Substitutions in a minibinder against a Chloroflexota release factor domain

The starting design is a helical minibinder of 77 residues, and modelling finds no settled position for it on its target, a prokaryotic-type class I peptide chain release factor domain-containing protein from a Chloroflexota bacterium. All structures and binding effects described here come from prediction, not measurement.

Target sequence: MNSDETQCWIHFLYLTDQELMELCIFDRFRANGPGGQKKNKTDSAVRIRHISSGLVGLSTESRSQHVNRIYALRRLRLKIALTLRNTDQDDRGDLEEFVQQTKKRPFKLNIRDPRYPIIVASLFDELSVNDWKISITAKKIGITSSALNKFLRSNPEVWRTLSSLL

Starting binder sequence: NDEELMEILKLLYSLVNMFADGDEENVEEYFKSMASQKDLIAEVFEEKIEAYEFFGNTEMAEKLKKLYELFKKIFGQ

A model of the two together, with the target as the first chain:
Amino acid sequence: MNSDETQCWIHFLYLTDQELMELCIFDRFRANGPGGQKKNKTDSAVRIRHISSGLVGLSTESRSQHVNRIYALRRLRLKIALTLRNTDQDDRGDLEEFVQQTKKRPFKLNIRDPRYPIIVASLFDELSVNDWKISITAKKIGITSSALNKFLRSNPEVWRTLSSLL
Amino acid sequence: NDEELMEILKLLYSLVNMFADGDEENVEEYFKSMASQKDLIAEVFEEKIEAYEFFGNTEMAEKLKKLYELFKKIFGQ
Repeated sequence: MNSDETQCWIHFLYLTDQELMELCIFDRFRANGPGGQKKNKTDSAVRIRHISSGLVGLSTESRSQHVNRIYALRRLRLKIALTLRNTDQDDRGDLEEFVQQTKKRPFKLNIRDPRYPIIVASLFDELSVNDWKISITAKKIGITSSALNKFLRSNPEVWRTLSSLL
Repeated sequence: NDEELMEILKLLYSLVNMFADGDEENVEEYFKSMASQKDLIAEVFEEKIEAYEFFGNTEMAEKLKKLYELFKKIFGQ
């Protein structure tokens, strides 16, 4: 019952897709209004709402509703990472491990990697406590400003979100 | 209302196990206590059954379908 533990949004990013889905509502729920009968002839769009946060993952990119459900869940994870700050400062272990790899590999991670939203969340938490300053944050976590900048720019949604905060 | 939805989800997951254990009478009492939310509960049932089918958890989807049949028996007309 510690209130600090209820402010740890990053824990949702460690859940499997099924575990996270159990805490979400697919937007079929909203489509049952007066016009619901026409929604699905050519419409493959998927909207998934994370109930605890109210955040939504949306995908319209594929004709396959199956594929769009996978993409919507991935986008929901990224939105949680970008939007919700974690006030508990003890969960930097995955970021620290990822940074240690810099001596052997670029500071880079595929957007499909399960760690990606976790690393993004941790980076944004660090940026937040450093007044959103990339150079100060990079120094604090032990990488070059160039490496951190390149990581943040490599995903347009990440960069757009950060830019709106600068 | 997100708090209401979360309460319904927690209730349904708890009732699935209770119903599978044969405690149908207790499950019926819980459903009757939530009569004012019956339409919302029905929508959550349908959405979650579809979601579990999508992710290939047919066992959980079938458990929810059986529980939903009891729910409909209590509130359906």

Substitutions always refer to the binder, and each trial is built on and compared with the current lead, initially the starting design.

Trial 1. M34R+E47D alters helices 2 and 3, where neither original residue has contacts that can be assigned. The pair produces tighter predicted binding and becomes the current lead. D47 lies against target I25 and F26 and hydrogen-bonds to the F26 backbone, while R34 makes no lasting contact. The shorter acid may suit this target strand, although the two substitutions are not tested separately.

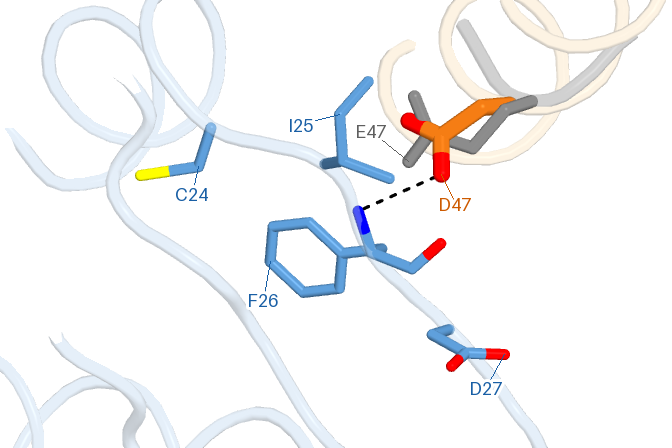
E47D beside target C24, I25, F26 and D27, with the old side chain gray, the new one orange and target residues blue. In every panel, a dashed line is a polar contact in that particular model; some don't hold up in repeat predictions, and the text doesn't count them.

Trial 2. D2Q+E3I changes the start of helix 1, where D2 forms a salt bridge with target R49 and rests on target I51, and E3 has no regular partner. The predicted change is roughly neutral, and the lead stays. Q2 only grazes target residues 51 to 54, I3 remains unengaged, and binder F55 picks up target L73. The salt bridge appears dispensable, or its loss is offset.

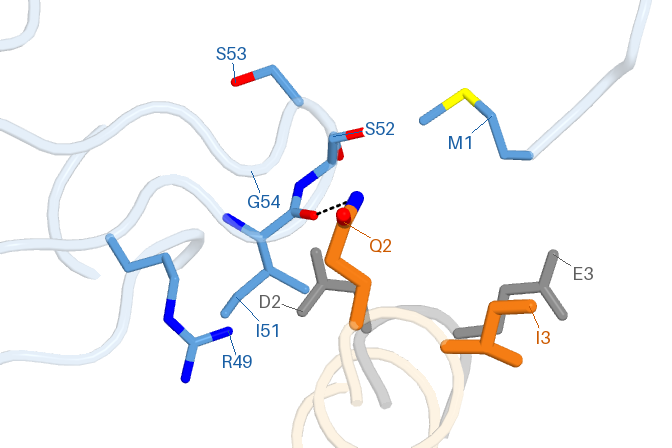
D2Q+E3I with target R49, I51, S52, S53 and G54.

Trial 3. K48Q+F54N replaces two helix 3 residues: K48 hydrogen-bonds to the backbone of target M21 and C24, and F54 leans on target H66 and R69. Relative to the current lead, the variant is expected to bind far worse, and it has no reliable placement. Losing a charged donor suited to backbone carbonyls, a broad aromatic face, or both could explain this.

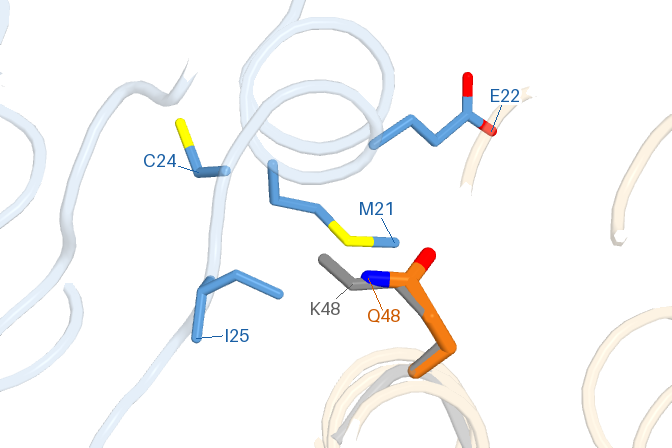
K48Q, overlaid on the lead's pose, with target M21, E22, C24 and I25.

Trial 4. D2N+D47T removes the acid paired with target R49 and the acid bound to the backbone of target F26. Predicted affinity turns out far lower, with no dependable binding position. Since position 2 accepted an amide in trial 2, suspicion falls on T47, whose short, branched side chain may not reproduce the aspartate's fit.

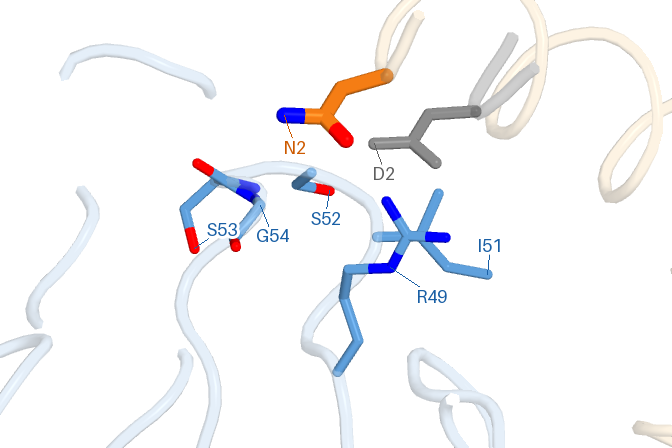
D2N near target R49, I51, S52 and G54.

Trial 5. Y13F+A51M involves Y13 in helix 1, which touches and hydrogen-bonds to target E22, and A51 in helix 3, which touches target M21. The result is much tighter predicted binding, and the variant becomes the current lead. F13 stays against target E22 without the hydrogen bond, M51 spans target M21 and E22, and binder Y52 gives up target M21. Methionine plausibly fills space that alanine left open, though F13 may share the credit.

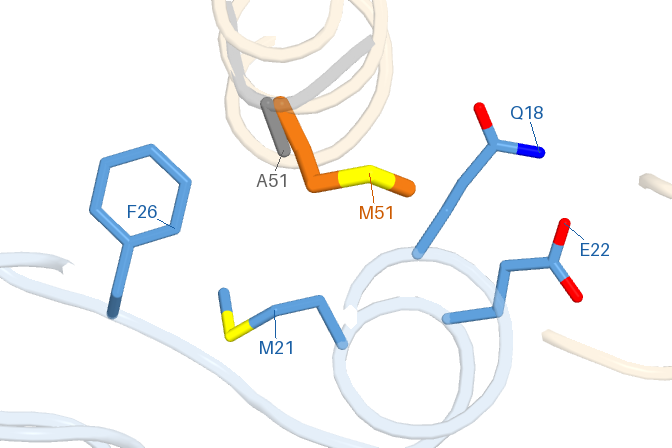
A51M among target Q18, M21, E22 and F26.

Trial 6. K48R+F54R puts arginine in place of K48, now bonded to the backbone of target M21, E22 and C24, and of F54, which lies on target H66 and R69. In summary, the prediction is a large setback, and no clear pose remains. R48 keeps the charge but may be too wide for the lysine's site, and R54 could be repelled by target R69.

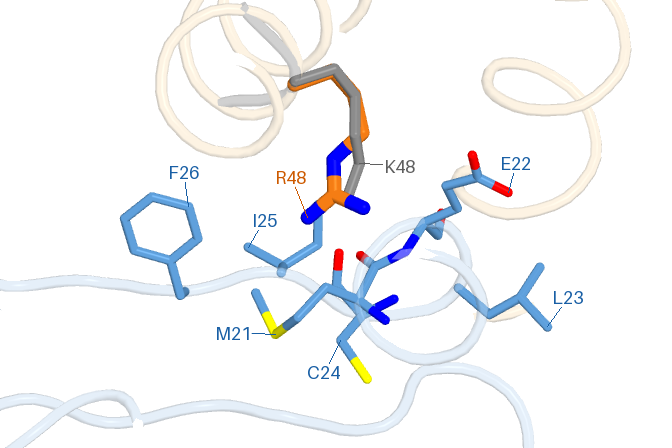
K48R, overlaid on the lead's pose, with target M21, E22, C24 and F26.

Trial 7. D2L+L5Q exchanges polar and nonpolar character at two helix 1 positions that touch target I51, with D2 also bridging to target R49. Compared with the current lead, it is predicted to bind far worse. L2 lies on target R49 and I51 without a salt bridge, Q5 meets target I25 instead, and binder E50 gains contact with target R69. Withdrawing a leucine from the nonpolar cover over target I51 is a likely cost.

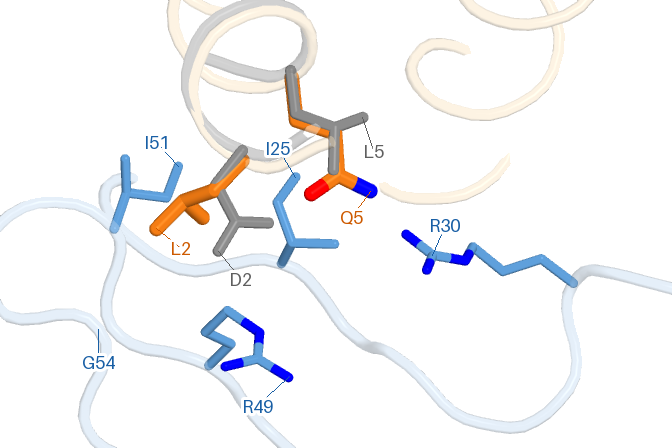
D2L+L5Q with target I25, R49 and I51, the earlier binder overlaid on the new pose.

Trial 8. M6I+F13L alters two helix 1 residues, M6 against target I51 and F13 against target E22. Computed affinity comes out lower. I6 still reaches target I51, but L13 no longer holds any target contact. Leucine may be too small to replace the ring, although an effect of the branched isoleucine cannot be excluded.

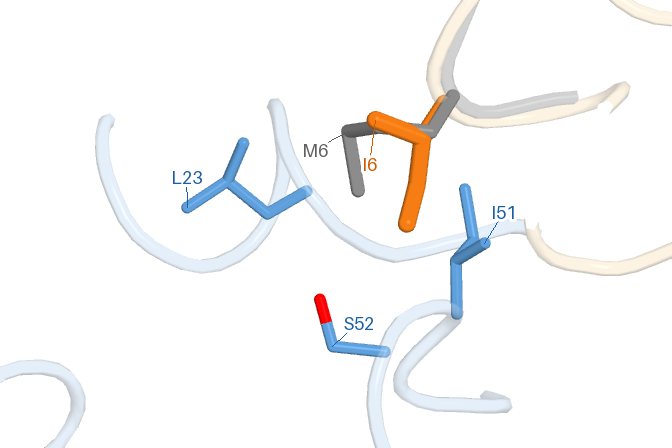
M6I beside target L23, I51 and S52.

Trial 9. F13L+F54K removes the rings that lie on target E22 and on target H66 and R69, respectively. The pair produces much weaker predicted binding and leaves the binder's position uncertain. The drop exceeds that of trial 8, which shares F13L, suggesting that lysine adds a penalty, perhaps by bringing positive charge close to target R69.

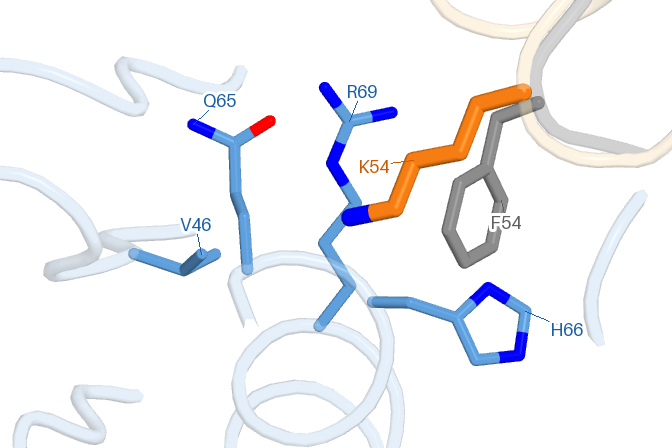
F54K, overlaid on the lead's pose, with target Q65, H66 and R69.

Trial 10. Y52L+F54D replaces Y52, which touches target Q18 and E22 and hydrogen-bonds to the latter, along with F54 on target H66 and R69. The modelled outcome is a major setback, without a trustworthy pose. Leucine cannot supply the tyrosine's hydrogen bond. Aspartate could in principle pair with target R69, but any such benefit seems insufficient when both rings are gone.

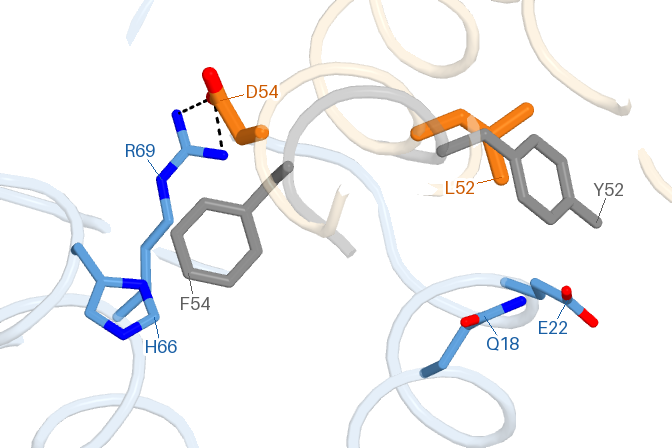
Y52L+F54D with target Q18, E22, H66 and R69.

Trial 11. K48E+M51I changes the lysine bonded to the backbone of target M21, E22 and C24, and the methionine lying across target M21 and E22. Against the current lead, the variant is expected to bind far worse, and it finds no settled position. Glutamate cannot ordinarily donate to carbonyls and may repel target E22, while isoleucine lacks methionine's reach. Either could be responsible.

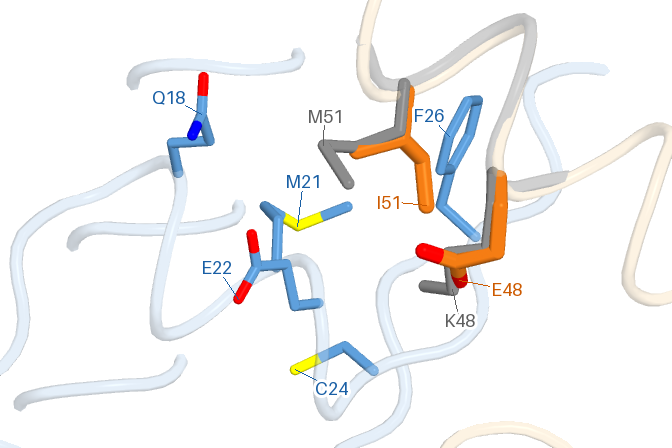
K48E+M51I, overlaid on the lead's pose, with target M21, E22, C24 and F26.

Trial 12. D2S+M51F replaces the salt-bridge partner of target R49 and the methionine on target M21 and E22. Predicted affinity turns out much lower. S2 hydrogen-bonds to the backbone of target I51, and F51 retains only target M21. Binder Y52 loses target Q18, and binder F55 loses target D17 and Q18, which suggests that the rigid ring pushes this part of helix 3 away.

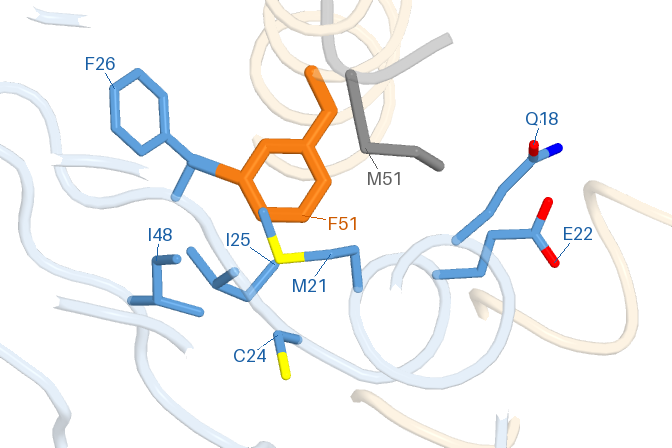
M51F among target Q18, M21, E22, C24 and F26.

Trial 13. A42S+F54Y adds a hydroxyl to two helix 3 residues: A42, which has no consistent target contact, and F54, on target H66 and R69. It yields tighter predicted binding and becomes the current lead. S42 stays unengaged, while Y54 keeps both contacts and adds a hydrogen bond to target H66. Retaining the ring while adding a polar tip is the likely benefit, though S42 could act indirectly.

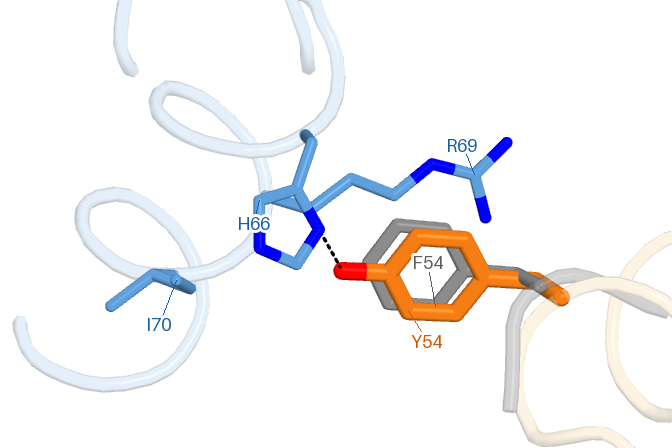
F54Y beside target H66, R69 and I70.

Trial 14. K10F+D47L places nonpolar residues at K10 in helix 1, which just brushes target M1, and at D47, which touches target I25 and bonds to the backbone of target F26. The prediction amounts to a large setback, with no reliable docking position. Leucine cannot make that side-chain hydrogen bond and might leave a backbone group unsatisfied. The part played by F10 is unresolved.

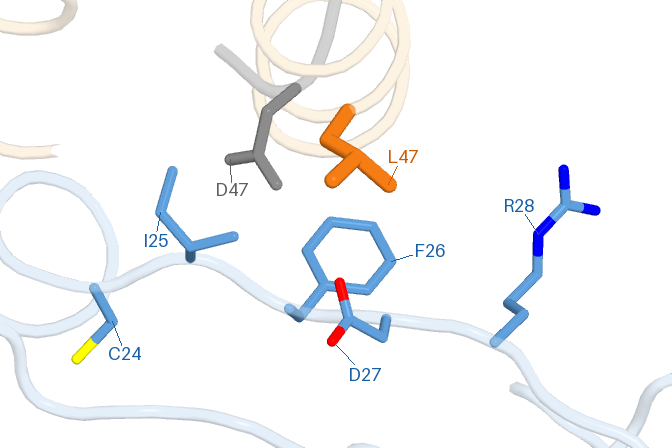
D47L next to target I25, F26, D27 and R28.

Trial 15. E46R+F55W alters E46 in helix 3, in marginal contact with target R28, and F55, which covers target D17, Q18 and M21. Relative to the current lead, predicted binding is far worse. R46 holds no target contact, and W55 lies on target M21 and R69. Binder E50 loses its salt bridge to target R69, and binder K48 loses its bond to the target E22 backbone, so the larger ring may disturb the seating of helix 3.

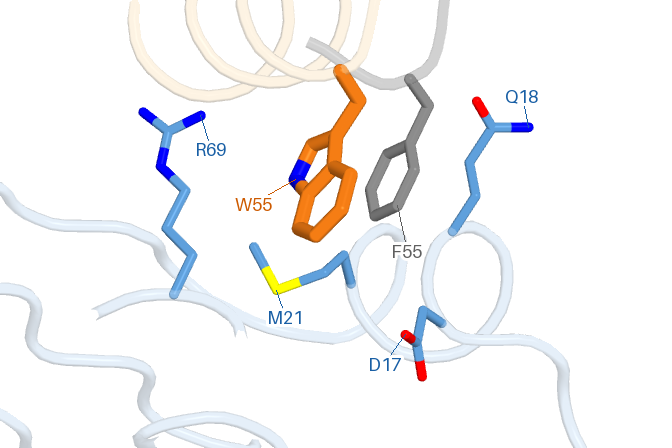
F55W among target D17, Q18, M21 and R69.

Trial 16. E50Q+F55I replaces the acid paired with target R69 and the ring over target D17, Q18 and M21. Modelled affinity is much lower. Q50 disengages, and I55 keeps only target Q18 and M21. Binder M51 gains target F26, but binder K48 again loses the target E22 backbone. The missing charge pair and the reduced coverage at position 55 may both contribute.

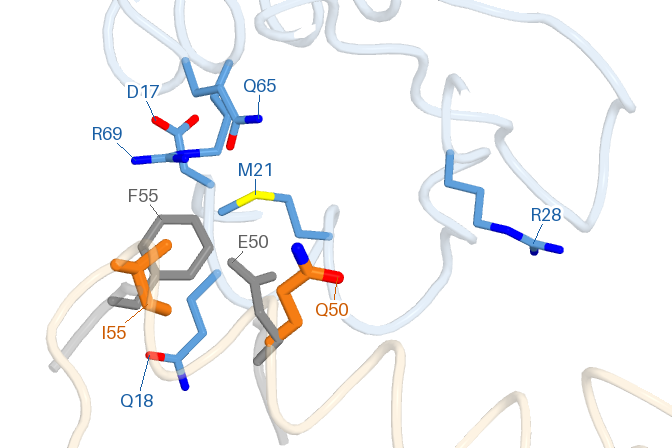
E50Q+F55I with target D17, Q18, M21 and R69.

Trial 17. D2N+N17E changes D2, which contacts target R49 and I51, and N17, a helix 1 residue with no regular target partner. Predicted binding is essentially unaltered, and the lead stays. N2 hydrogen-bonds to target R49 and to the backbone of target I51, apparently compensating for the salt bridge, while E17 remains unengaged. This tolerance points further toward D47T as the liability in trial 4, although the background differs.

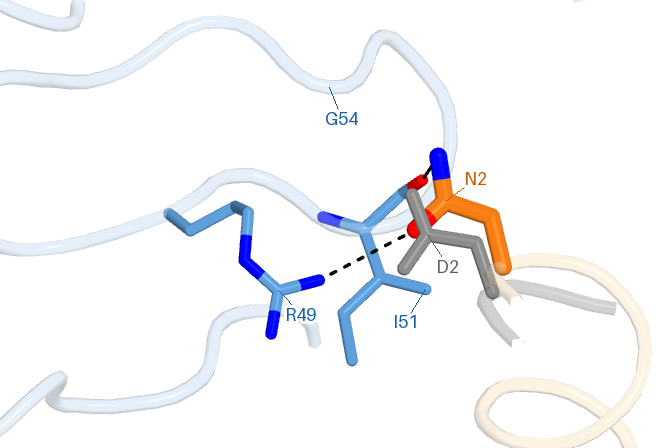
D2N with target R49, I51 and G54.

The best design overall comes from trial 13 and carries Y13F+M34R+A42S+E47D+A51M+F54Y. It has a well-defined modelled interface and is predicted to bind far better than the starting design.

Final binder sequence: NDEELMEILKLLFSLVNMFADGDEENVEEYFKSRASQKDLISEVFEDKIEMYEYFGNTEMAEKLKKLYELFKKIFGQ

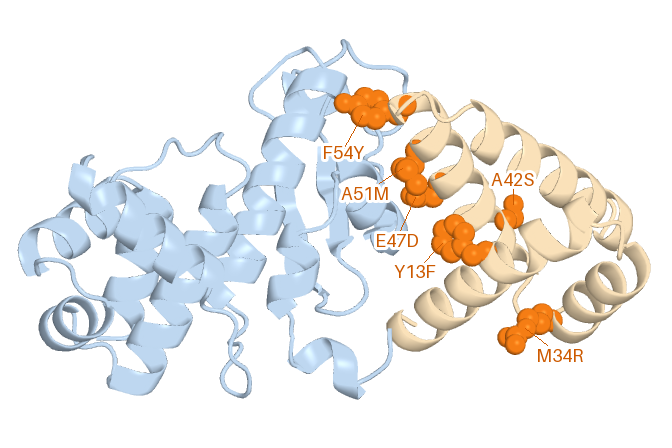
The final complex, with the target pale blue, the binder pale orange and side chains that differ from the start as orange spheres.

For this target, the predictions favor an interface carried mainly by binder helix 3, with the caveat that substitutions were always tested in pairs. Target backbone groups are best met by aspartate at binder position 47 (target F26) and lysine at 48 (target M21, E22 and C24). The target helix surface from D17 to E22 takes a flexible methionine at 51, tyrosine at 52 and phenylalanine at 55, with binder N57 hydrogen-bonding to target Q18. Target H66 and R69 favor an aromatic ring at 54, preferably tyrosine, with glutamate at 50 pairing with the arginine. Binder helix 1 adds nonpolar L5, M6 and L9 over target I51, and F13 against target E22. Binder position 2 accepts aspartate, asparagine or glutamine.

The predictions disfavor variants with threonine or leucine at binder position 47, glutamine, arginine or glutamate at 48, branched or aromatic replacements for M51, and a larger or smaller residue at 55. They also argue against removing the rings at 13, 52 or 54, neutralizing E50, or making L5 polar.